# Fitting a minibinder to a methyltransferase DNA-binding domain

How can a small protein hold on to a surface that offers so little hydrophobic area? That was the problem posed by this site on a Corynebacterium protein containing a methylated-DNA-[protein]-cysteine S-methyltransferase DNA binding domain. It combined a glycine-rich loop, exposed backbone and a mixture of charged side chains, all of which could interact with water as well as with a partner.

The target sequence: MDDLHDRVGEVLALIDDGEVTGYGEIAGAIGVPRGARAVARALANGGFGWDLAAPVIPVGTVRGGQGRSRHFIVPEMGEGENSRSAGLARRAVSFTRDGDNLLIPTSQCLDADELAERLGLSGR

The starting minibinder, 90 residues long: GQLPATVEVLPSGIIITVDGKSKIELTKAEVREAFATNESVFREIELQGERRAVEVGIVRKKDQAVIRVRDDETGSPIARTTIPVKELFQ

Structure prediction before any mutation:
């Protein structure tokens, strides 16, 4: 869908260095609350470039809470400068490595309300 | 950011006020560590009549520091506020 692709692109432009978010958060911000798969498909097919898209991560697995810092557990992917970790580093996202996974502090995550708020300001 | 929050810088650290009355105090050392590592600081506070365990994150966004307060049991956002980095570390 051309409209979905354009709206995803608008959100990607509003993600700053040191920030990450998930597919569902983007879907919620653009008014498609159960559209996470559609957002993921748009990112995969949309030609957005890795520096723009790298901060969008799978946020479904979280370690921590109850007095321990929460981290997304995110699989590494790709190699060299095309890897997820290289892309996140260029965007100044903090993470540590645990085997084949990246541990990304959740304090860096934008929720759907924050993204929607930014979209509202840009539309004004 | 679901509840309003403000931050006040003191010689001893910072005070984050959530919903106009629930205060979270962090020492300067805690602020520095949270900002440098993006790891959370943990507190138990009274919020809306209940004792709540919360986590506080501080992340850099350009020349601003973004302070996020989340429920420690669920991870749900409670409040968010910003302050210039140079004010935070004056």
């Amino acid at each position: 869908m051309d409209d979905l692709h354009d709206r995803v692109g608008e959100v990607l432009a509003l993600i700053d260095d040191g920030e990450v978010t998930g597919y569902g958060e983007i879907a919620g911000a653009i008014g498609v609350p159960r559209g996470a798969r559609a957002v993921a498909r748009a990112l995969a097919n949309g030609g957005f470039g890795w520096d723009l898209a790298a901060p969008v991560i799978p946020v479904g697995t979280v370690r921590g809470g109850q007095g321990r810092s929460r981290h997304f557990i995110v699989p590494e992917m790709g190699e060299g400068e095309n890897s997820r970790s290289a892309g996140l580093a260029r965007r100044a996202v903090s993470f540590t490595r645990d085997g084949d996974n990246l541990l990304i502090p959740t304090s860096q995550c934008l929720d759907a309300d924050e993204l929607a708020e930014r979209l509202g300001l840009s539309g004004r | 950011g679901q509840l309003p929050a403000t931050v006040e810088v003191l010689p001893s650290g910072i005070i984050i006020t959530v919903d106009g009355k629930s205060k979270i105090e962090l020492t300067k050392a805690e602020v520095r560590e949270a900002f440098a590592t993006n790891e959370s600081v943990f507190r138990e506070i009274e919020l809306q009549g209940e004792r709540r365990a919360v986590e506080v994150g501080i992340v850099r966004k350009k020349d601003q520091a973004v302070i996020r307060v989340r429920d420690d049991e669920t991870g749900s956002p409670i409040a968010r506020t910003t302050i210039p980095v140079k004010e935070l570390f004056q």

Every structure and binding outcome here was computed, and none was measured in an experiment. Each step edited the parent sequence, meaning the best design up to that point. Both chains had an R68 and an R70, so it pays to note whose arginine is meant.

## Along the glycine-rich loop and its surroundings

The first edit, T74V, replaced a binder loop threonine that only grazed target R70. For this variant, the interface was predicted to bind about as before, and the parent sequence was kept. Valine made the same glancing contact, suggesting that the threonine hydroxyl had contributed little.

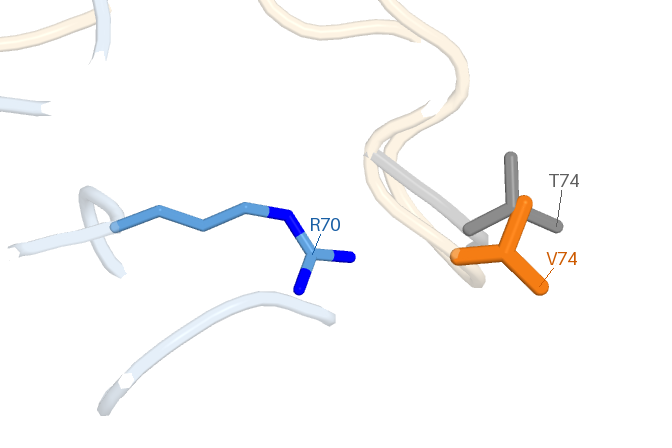
The T74V edit beside target R70, with the old side chain in gray, the new one in orange and target residues in blue. In every panel, a dashed line is a polar contact in that particular model; a bond that most other predictions lack is treated as absent in the text.

R70L changed the binder's own R70, a strand 6 residue that hydrogen-bonded to the backbone of target T106 and C109. The prediction marked it as probably a worse binder, and it was dropped. The variant could not be placed on the target with confidence. Leucine's side chain cannot donate hydrogen bonds, so the edit plausibly removed an anchor to the target's main chain.

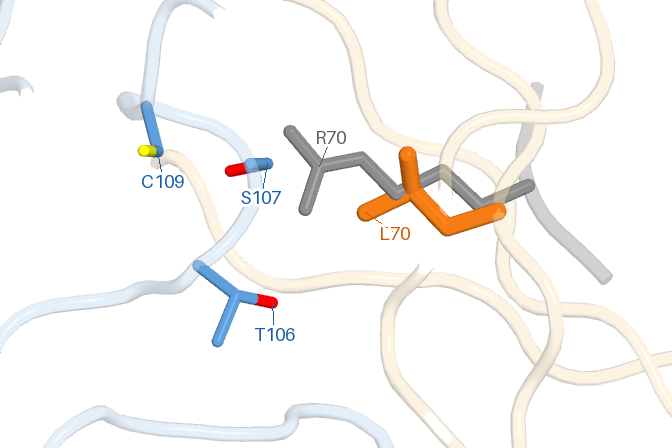
Binder edit R70L with target T106, S107 and C109.

P77E put glutamate in place of a binder loop proline that lay just within reach of target D111. The predicted call was reduced binding, so proline stayed. No reliable complex emerged. Repulsion from D111 or the loss of proline's stiffening effect on the loop could have been responsible.

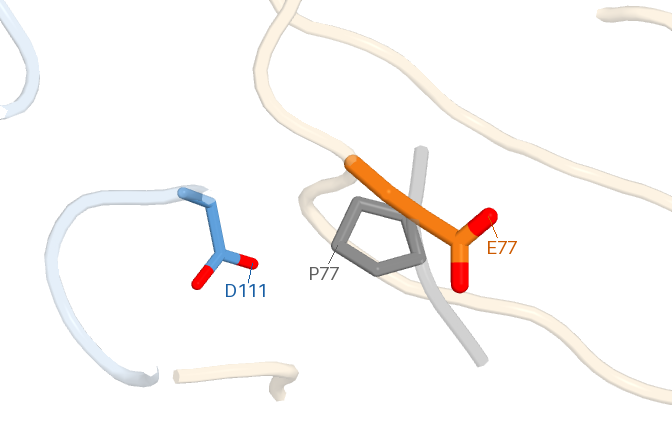
The P77E edit near target D111.

D72V altered a well-connected binder loop residue. D72 rested against target Q66, shared a main-chain hydrogen bond with it and bonded to the backbone of Q66 and G67, while its own backbone also bonded to target R70. In short, weaker binding was expected, and the edit was discarded. The binder's placement became uncertain, probably because valine could not accept hydrogen bonds from the loop's backbone as a carboxylate does.

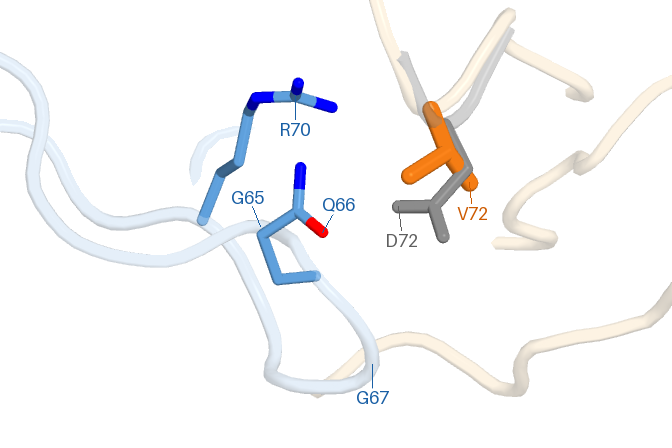
The D72V edit with target G65, Q66, G67 and R70.

F42V shrank a side chain on binder strand 4 that lay across target G67, R68 and S69. For this variant, the interface was predicted to bind better, and it became the parent sequence. Valine touched only G67. Elsewhere, binder E39 settled against target H71 and binder P77 against target D111, while binder D72 lost its packing and main-chain pairing with target Q66. Removing the bulky ring may have let the binder seat itself more comfortably, even with less contact at the edited position.

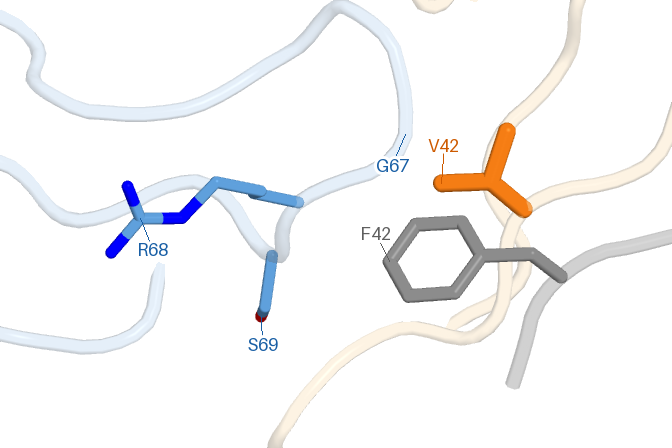
The F42V edit against target G67, R68 and S69.

## Around target D16, R118 and S107

K61H replaced a lysine on binder strand 5 that formed a salt bridge with target D16 but also sat near the positive charge of target R118. The prediction marked it as probably a far better binder, and it joined F42V in the parent sequence. Histidine hydrogen-bonded to both D16 and R118 and rested against D16. Being mostly neutral and able to donate and accept hydrogen bonds, it likely suited this mixed-charge patch without the repulsion that lysine brought.

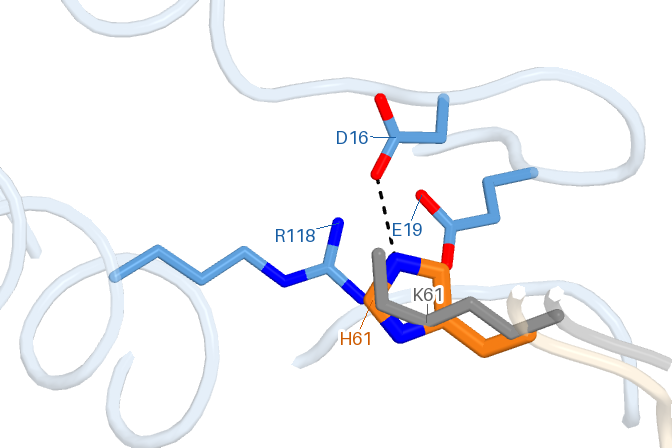
The K61H edit among target D16, E19 and R118.

The next step paired V59S with K62T. Binder V59, on strand 5, sat against target S107, and binder loop residue K62 formed a salt bridge with target D16. The predicted call was greatly reduced binding, and neither edit was kept. S59 only brushed target S107 and Q108, and T62 scarcely reached D16. Binder P77 also lost its packing with target D111, although binder D72 regained packing with target Q66. Either the looser fit or the missing salt bridge could have caused the decline.

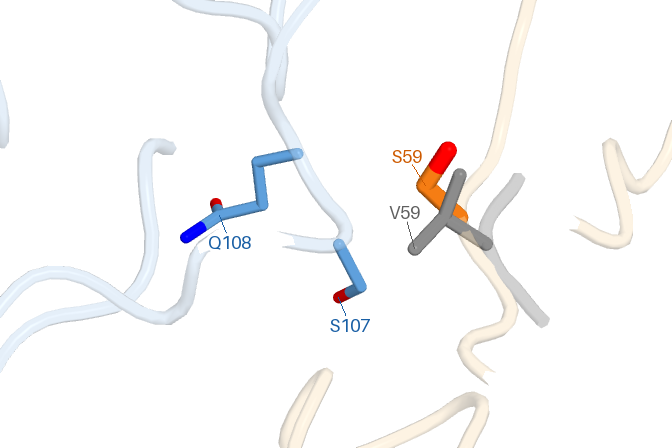
The V59S edit with target S107 and Q108.

## Between the glycine-rich loop and the acidic helix

G75A added a methyl group to a binder loop glycine that lightly touched target R70. The short version was likely worse binding in the model, so glycine remained. Alanine made fuller contact with that arginine, which did not explain the loss. Perhaps the loop needed a backbone shape that glycine adopts more easily.

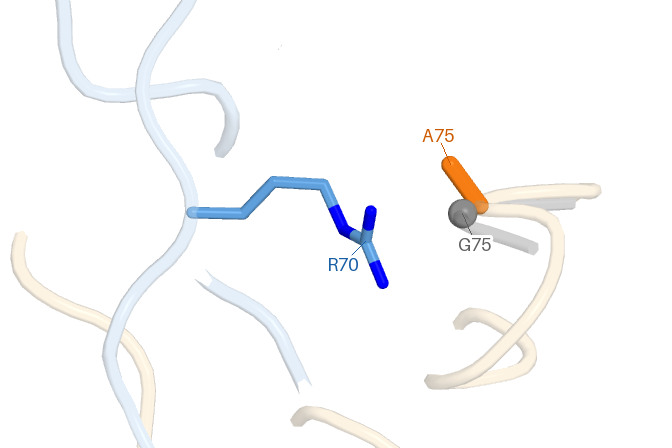
The G75A edit next to target R70.

R68D reversed a charge on binder strand 6. The arginine had hydrogen-bonded to the backbone of target S107 and formed a salt bridge with target E114, while lying near target R118. This variant was predicted to bind far worse and was set aside. It gave no dependable bound arrangement. A short, negative aspartate presumably lost the backbone bond and repelled E114, outweighing any attraction to R118.

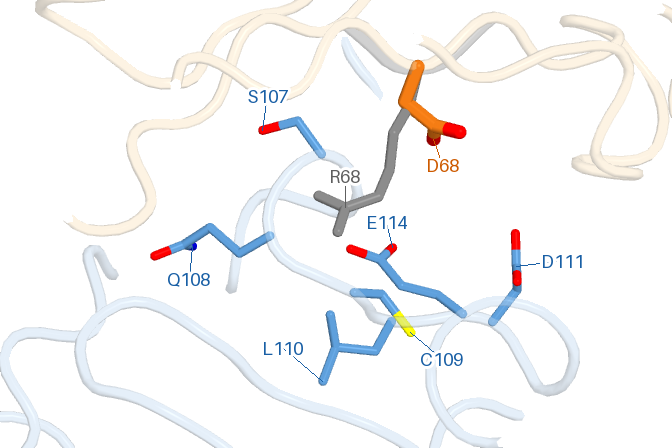
The R68D variant laid onto the earlier design's pose, with target S107 through D111 and E114.

G57Q and D72P came together. Binder G57, on strand 5, skimmed target S107, while binder D72 lay against target G65 and bonded to the backbone of Q66 and G67 and, through its own backbone, to target R70. The pair was assessed as probably a far worse binder in the model and was not retained. The complex could not be confidently modelled. Proline lacks both the carboxylate and a backbone NH, and glutamine might have crowded S107, but their effects could not be separated.

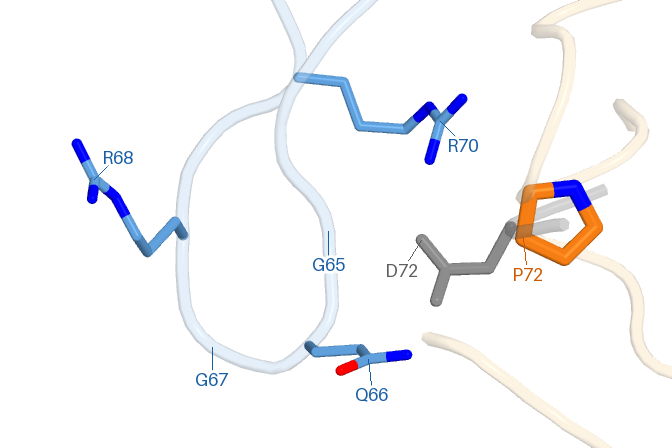
The D72P edit with target G65 through R68 and R70.

## Around target S69, H71 and Q108

E39T shortened a binder loop glutamate that both touched and hydrogen-bonded to target S69 and H71. The predicted call was reduced binding, leaving the parent sequence unchanged. Threonine kept only the packing with S69, and neighbouring binder S40 lost its own packing there. It was probably too short to reach H71 as glutamate had.

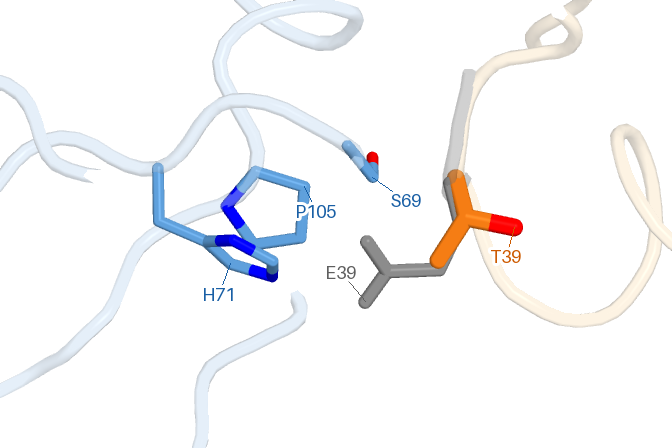
The E39T edit with target S69, H71 and P105.

N38H changed the adjacent binder loop residue, which hydrogen-bonded to target S94, leaned on P105 and Q108, and bonded through its backbone to target S107. In brief, little change in binding was expected, and asparagine stayed. Histidine reproduced all of those contacts. Binder V59 gained packing with target Q108 while binder S40 lost packing with target S69, apparently an even trade.

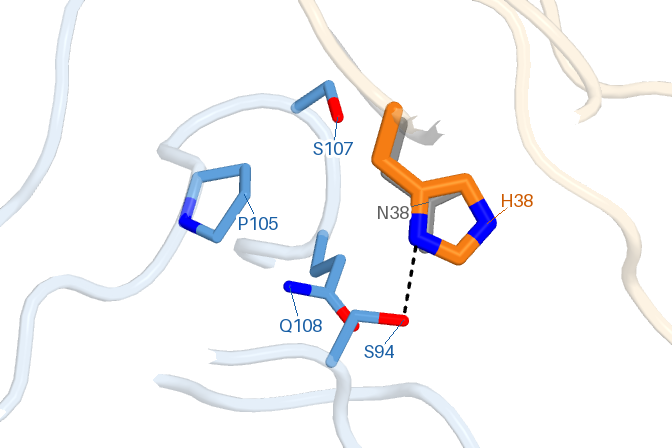
The N38H edit with target S94, P105, S107 and Q108.

V59Q lengthened the binder strand 5 residue that rested on target S107. For this variant, the modelled interface bound far worse, and valine was retained. Glutamine reached the backbone of target G18 with a hydrogen bond and lay against Q108 instead of S107. Together with the earlier step containing V59S, this suggested that a compact nonpolar side chain fitted best here, and that a new hydrogen bond need not repay a disturbed fit.

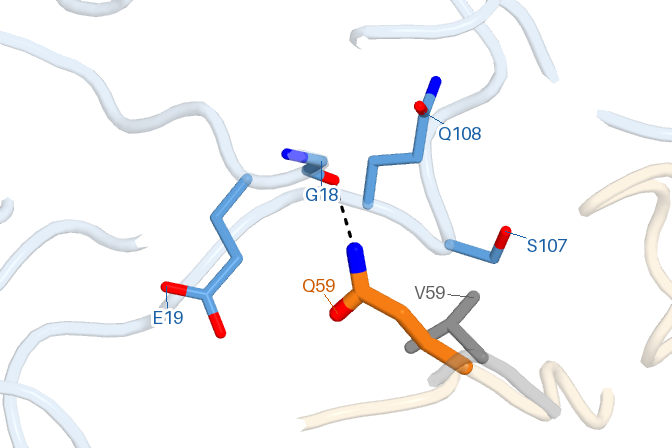
The V59Q edit with target G18, E19, S107 and Q108.

N38A trimmed away the binder amide that bonded to target S94, at the position that also contacted P105, S107 and Q108. The prediction marked it as probably a neutral change, and it was not carried forward. Alanine lost the S94 bond but kept the packing and the backbone bond to S107. Since asparagine, histidine and alanine fared alike, the S94 bond seemed dispensable.

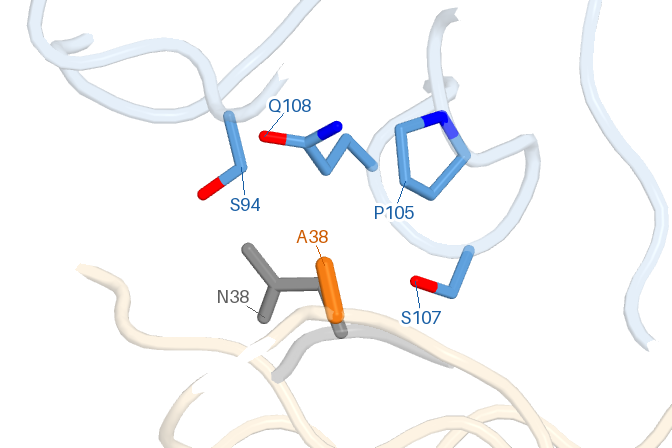
The N38A edit with target S94, P105, S107 and Q108.

## Target R70 and the acidic patch

E55R reversed the charge of a binder strand 5 glutamate that lay along target R70 and formed a salt bridge with it. The predicted call was reduced binding, and the edit was dropped. The new arginine still touched target R70 and bonded to the backbone of S69. Binder V42 gained packing, and binder D72 a salt bridge, with target R70, but binder N38 slipped off target P105 and binder E39 off S69. Placing like charges side by side probably contributed to the loss.

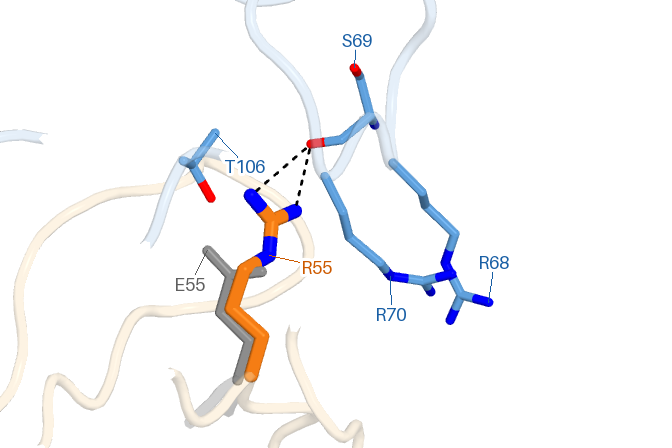
The E55R edit with target R68, S69, R70 and T106.

Q2N was combined with R68L. Binder Q2, in the N-terminal loop, hydrogen-bonded to target D111, while binder R68 engaged target E114 and the S107 backbone. The short version was a prediction of much worse binding, so both edits were discarded. No trustworthy placement was found. Given the R68D result, losing the arginine was the likelier cause, though Q2N was never tested alone.

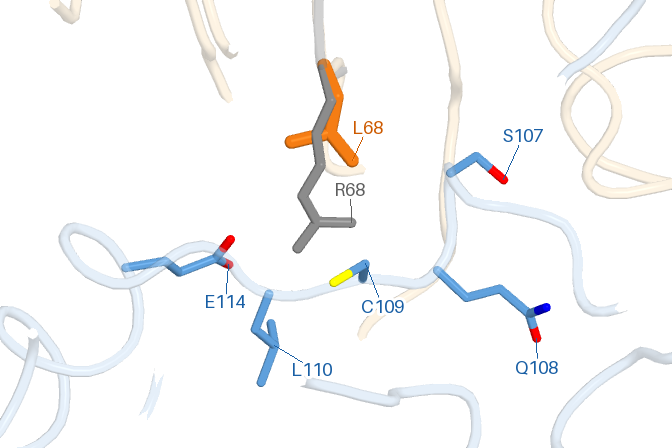
The variant carrying R68L laid onto the earlier design's pose, with target S107 through L110 and E114.

G1E added an acidic side chain at the binder's N-terminus, where glycine had only a faint contact with target D113. The interface was predicted to bind much the same, and the parent sequence stood. Glutamate also hardly touched D113, perhaps because a mobile chain end could keep the like charges apart.

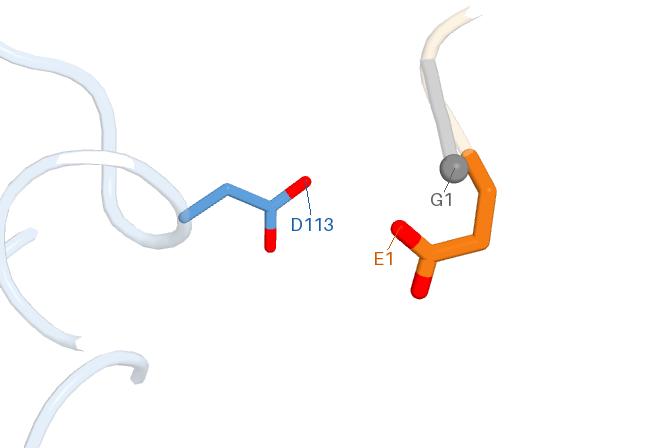
The G1E edit near target D113.

E39S and R80L altered separate parts of the interface. Binder E39 bonded to target S69 and H71, and binder R80, on strand 7, lay against target E114 and formed salt bridges with E114 and E117. The prediction marked this as probably a far worse binder, and neither edit was adopted. Its position on the target was unresolved. Serine may have lacked reach, as threonine seemed to, and leucine could not pair with the acids, but the share due to each remained unknown.

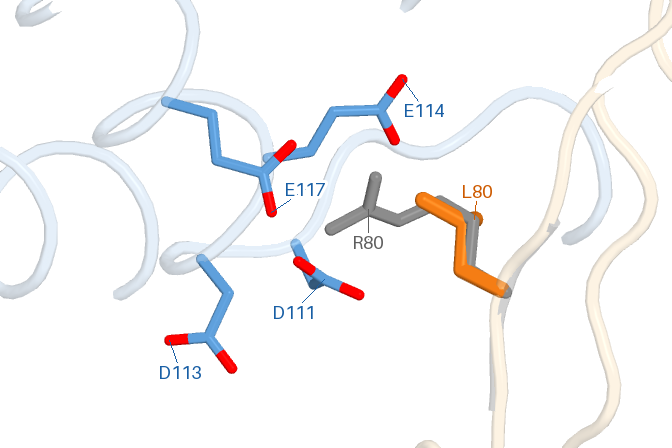
The variant carrying R80L laid onto the earlier design's pose, with target D111, D113, E114 and E117.

E55L and E73N removed negative charges from the binder near target R70, with which E55 formed a salt bridge and loop residue E73 had only marginal contact. The predicted call was enhanced binding, and both edits entered the parent sequence. Leucine lay against target S69 and R70, while N73 just brushed target G64, G65 and S69. Binder D72 gained a main-chain pairing with target G65, packing with G67 and a backbone bond to S69. Meanwhile, binder E39 let go of S69 and binder N38 of target P105. Nonpolar contact and a closer fit to the loop may have more than replaced the salt bridge, though neither edit could be credited alone.

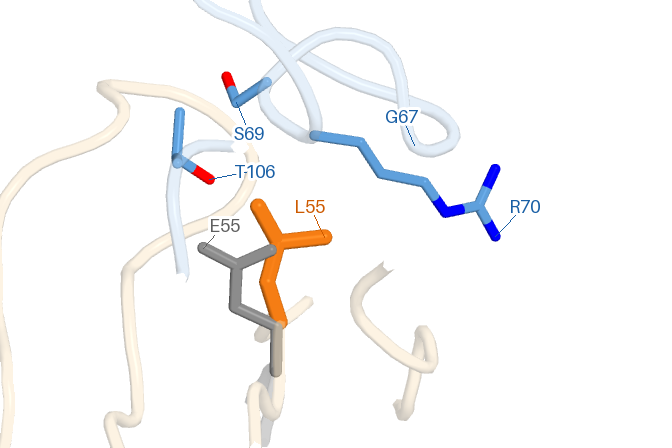
The E55L edit with target G67, S69, R70 and T106.

## The interface as a whole

The best design carried F42V, K61H, E55L and E73N. It was predicted to bind far better than the start, with a confidently modelled interface.

Its sequence: GQLPATVEVLPSGIIITVDGKSKIELTKAEVREAFATNESVVREIELQGERRAVLVGIVRHKDQAVIRVRDDNTGSPIARTTIPVKELFQ

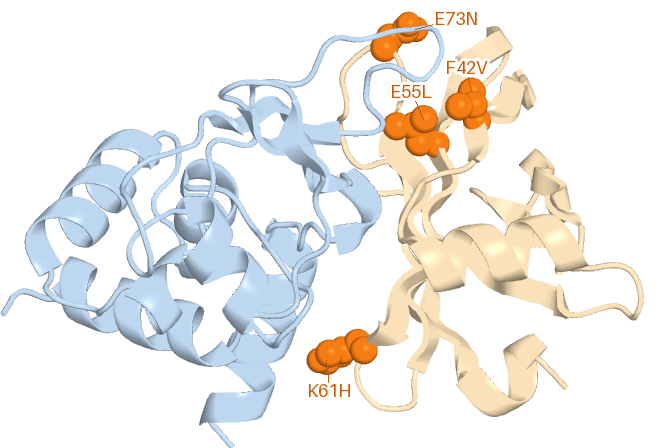
The whole final complex, with the target in pale blue, the binder in pale orange and side chains that differ from the start as orange spheres.

The predictions favored a binder that satisfied the target's exposed backbone and complemented its acidic patch. Binder R68 and R70 supplied long hydrogen-bond donors for the backbone around target T106 to C109, and binder D72 supplied a short acceptor for the glycine-rich loop. Binder R68 and R80 paired with the acids around target E114, although R80 was never edited alone. Binder E39 provided the reach to contact target H71.

Around these anchors, the predictions favored histidine at binder position 61, between target D16 and R118, and compact valines at binder positions 42 and 59. Leucine at 55 with asparagine at 73 was preferred as a pair, and binder G75 and P77 were best left in place. Binder positions 1, 38 and 74 tolerated the edits tried. The changes to avoid, by the same predictions, were removing the backbone-binding side chains, shortening E39, making position 59 polar, and placing a like charge opposite target R70, D111 or E114.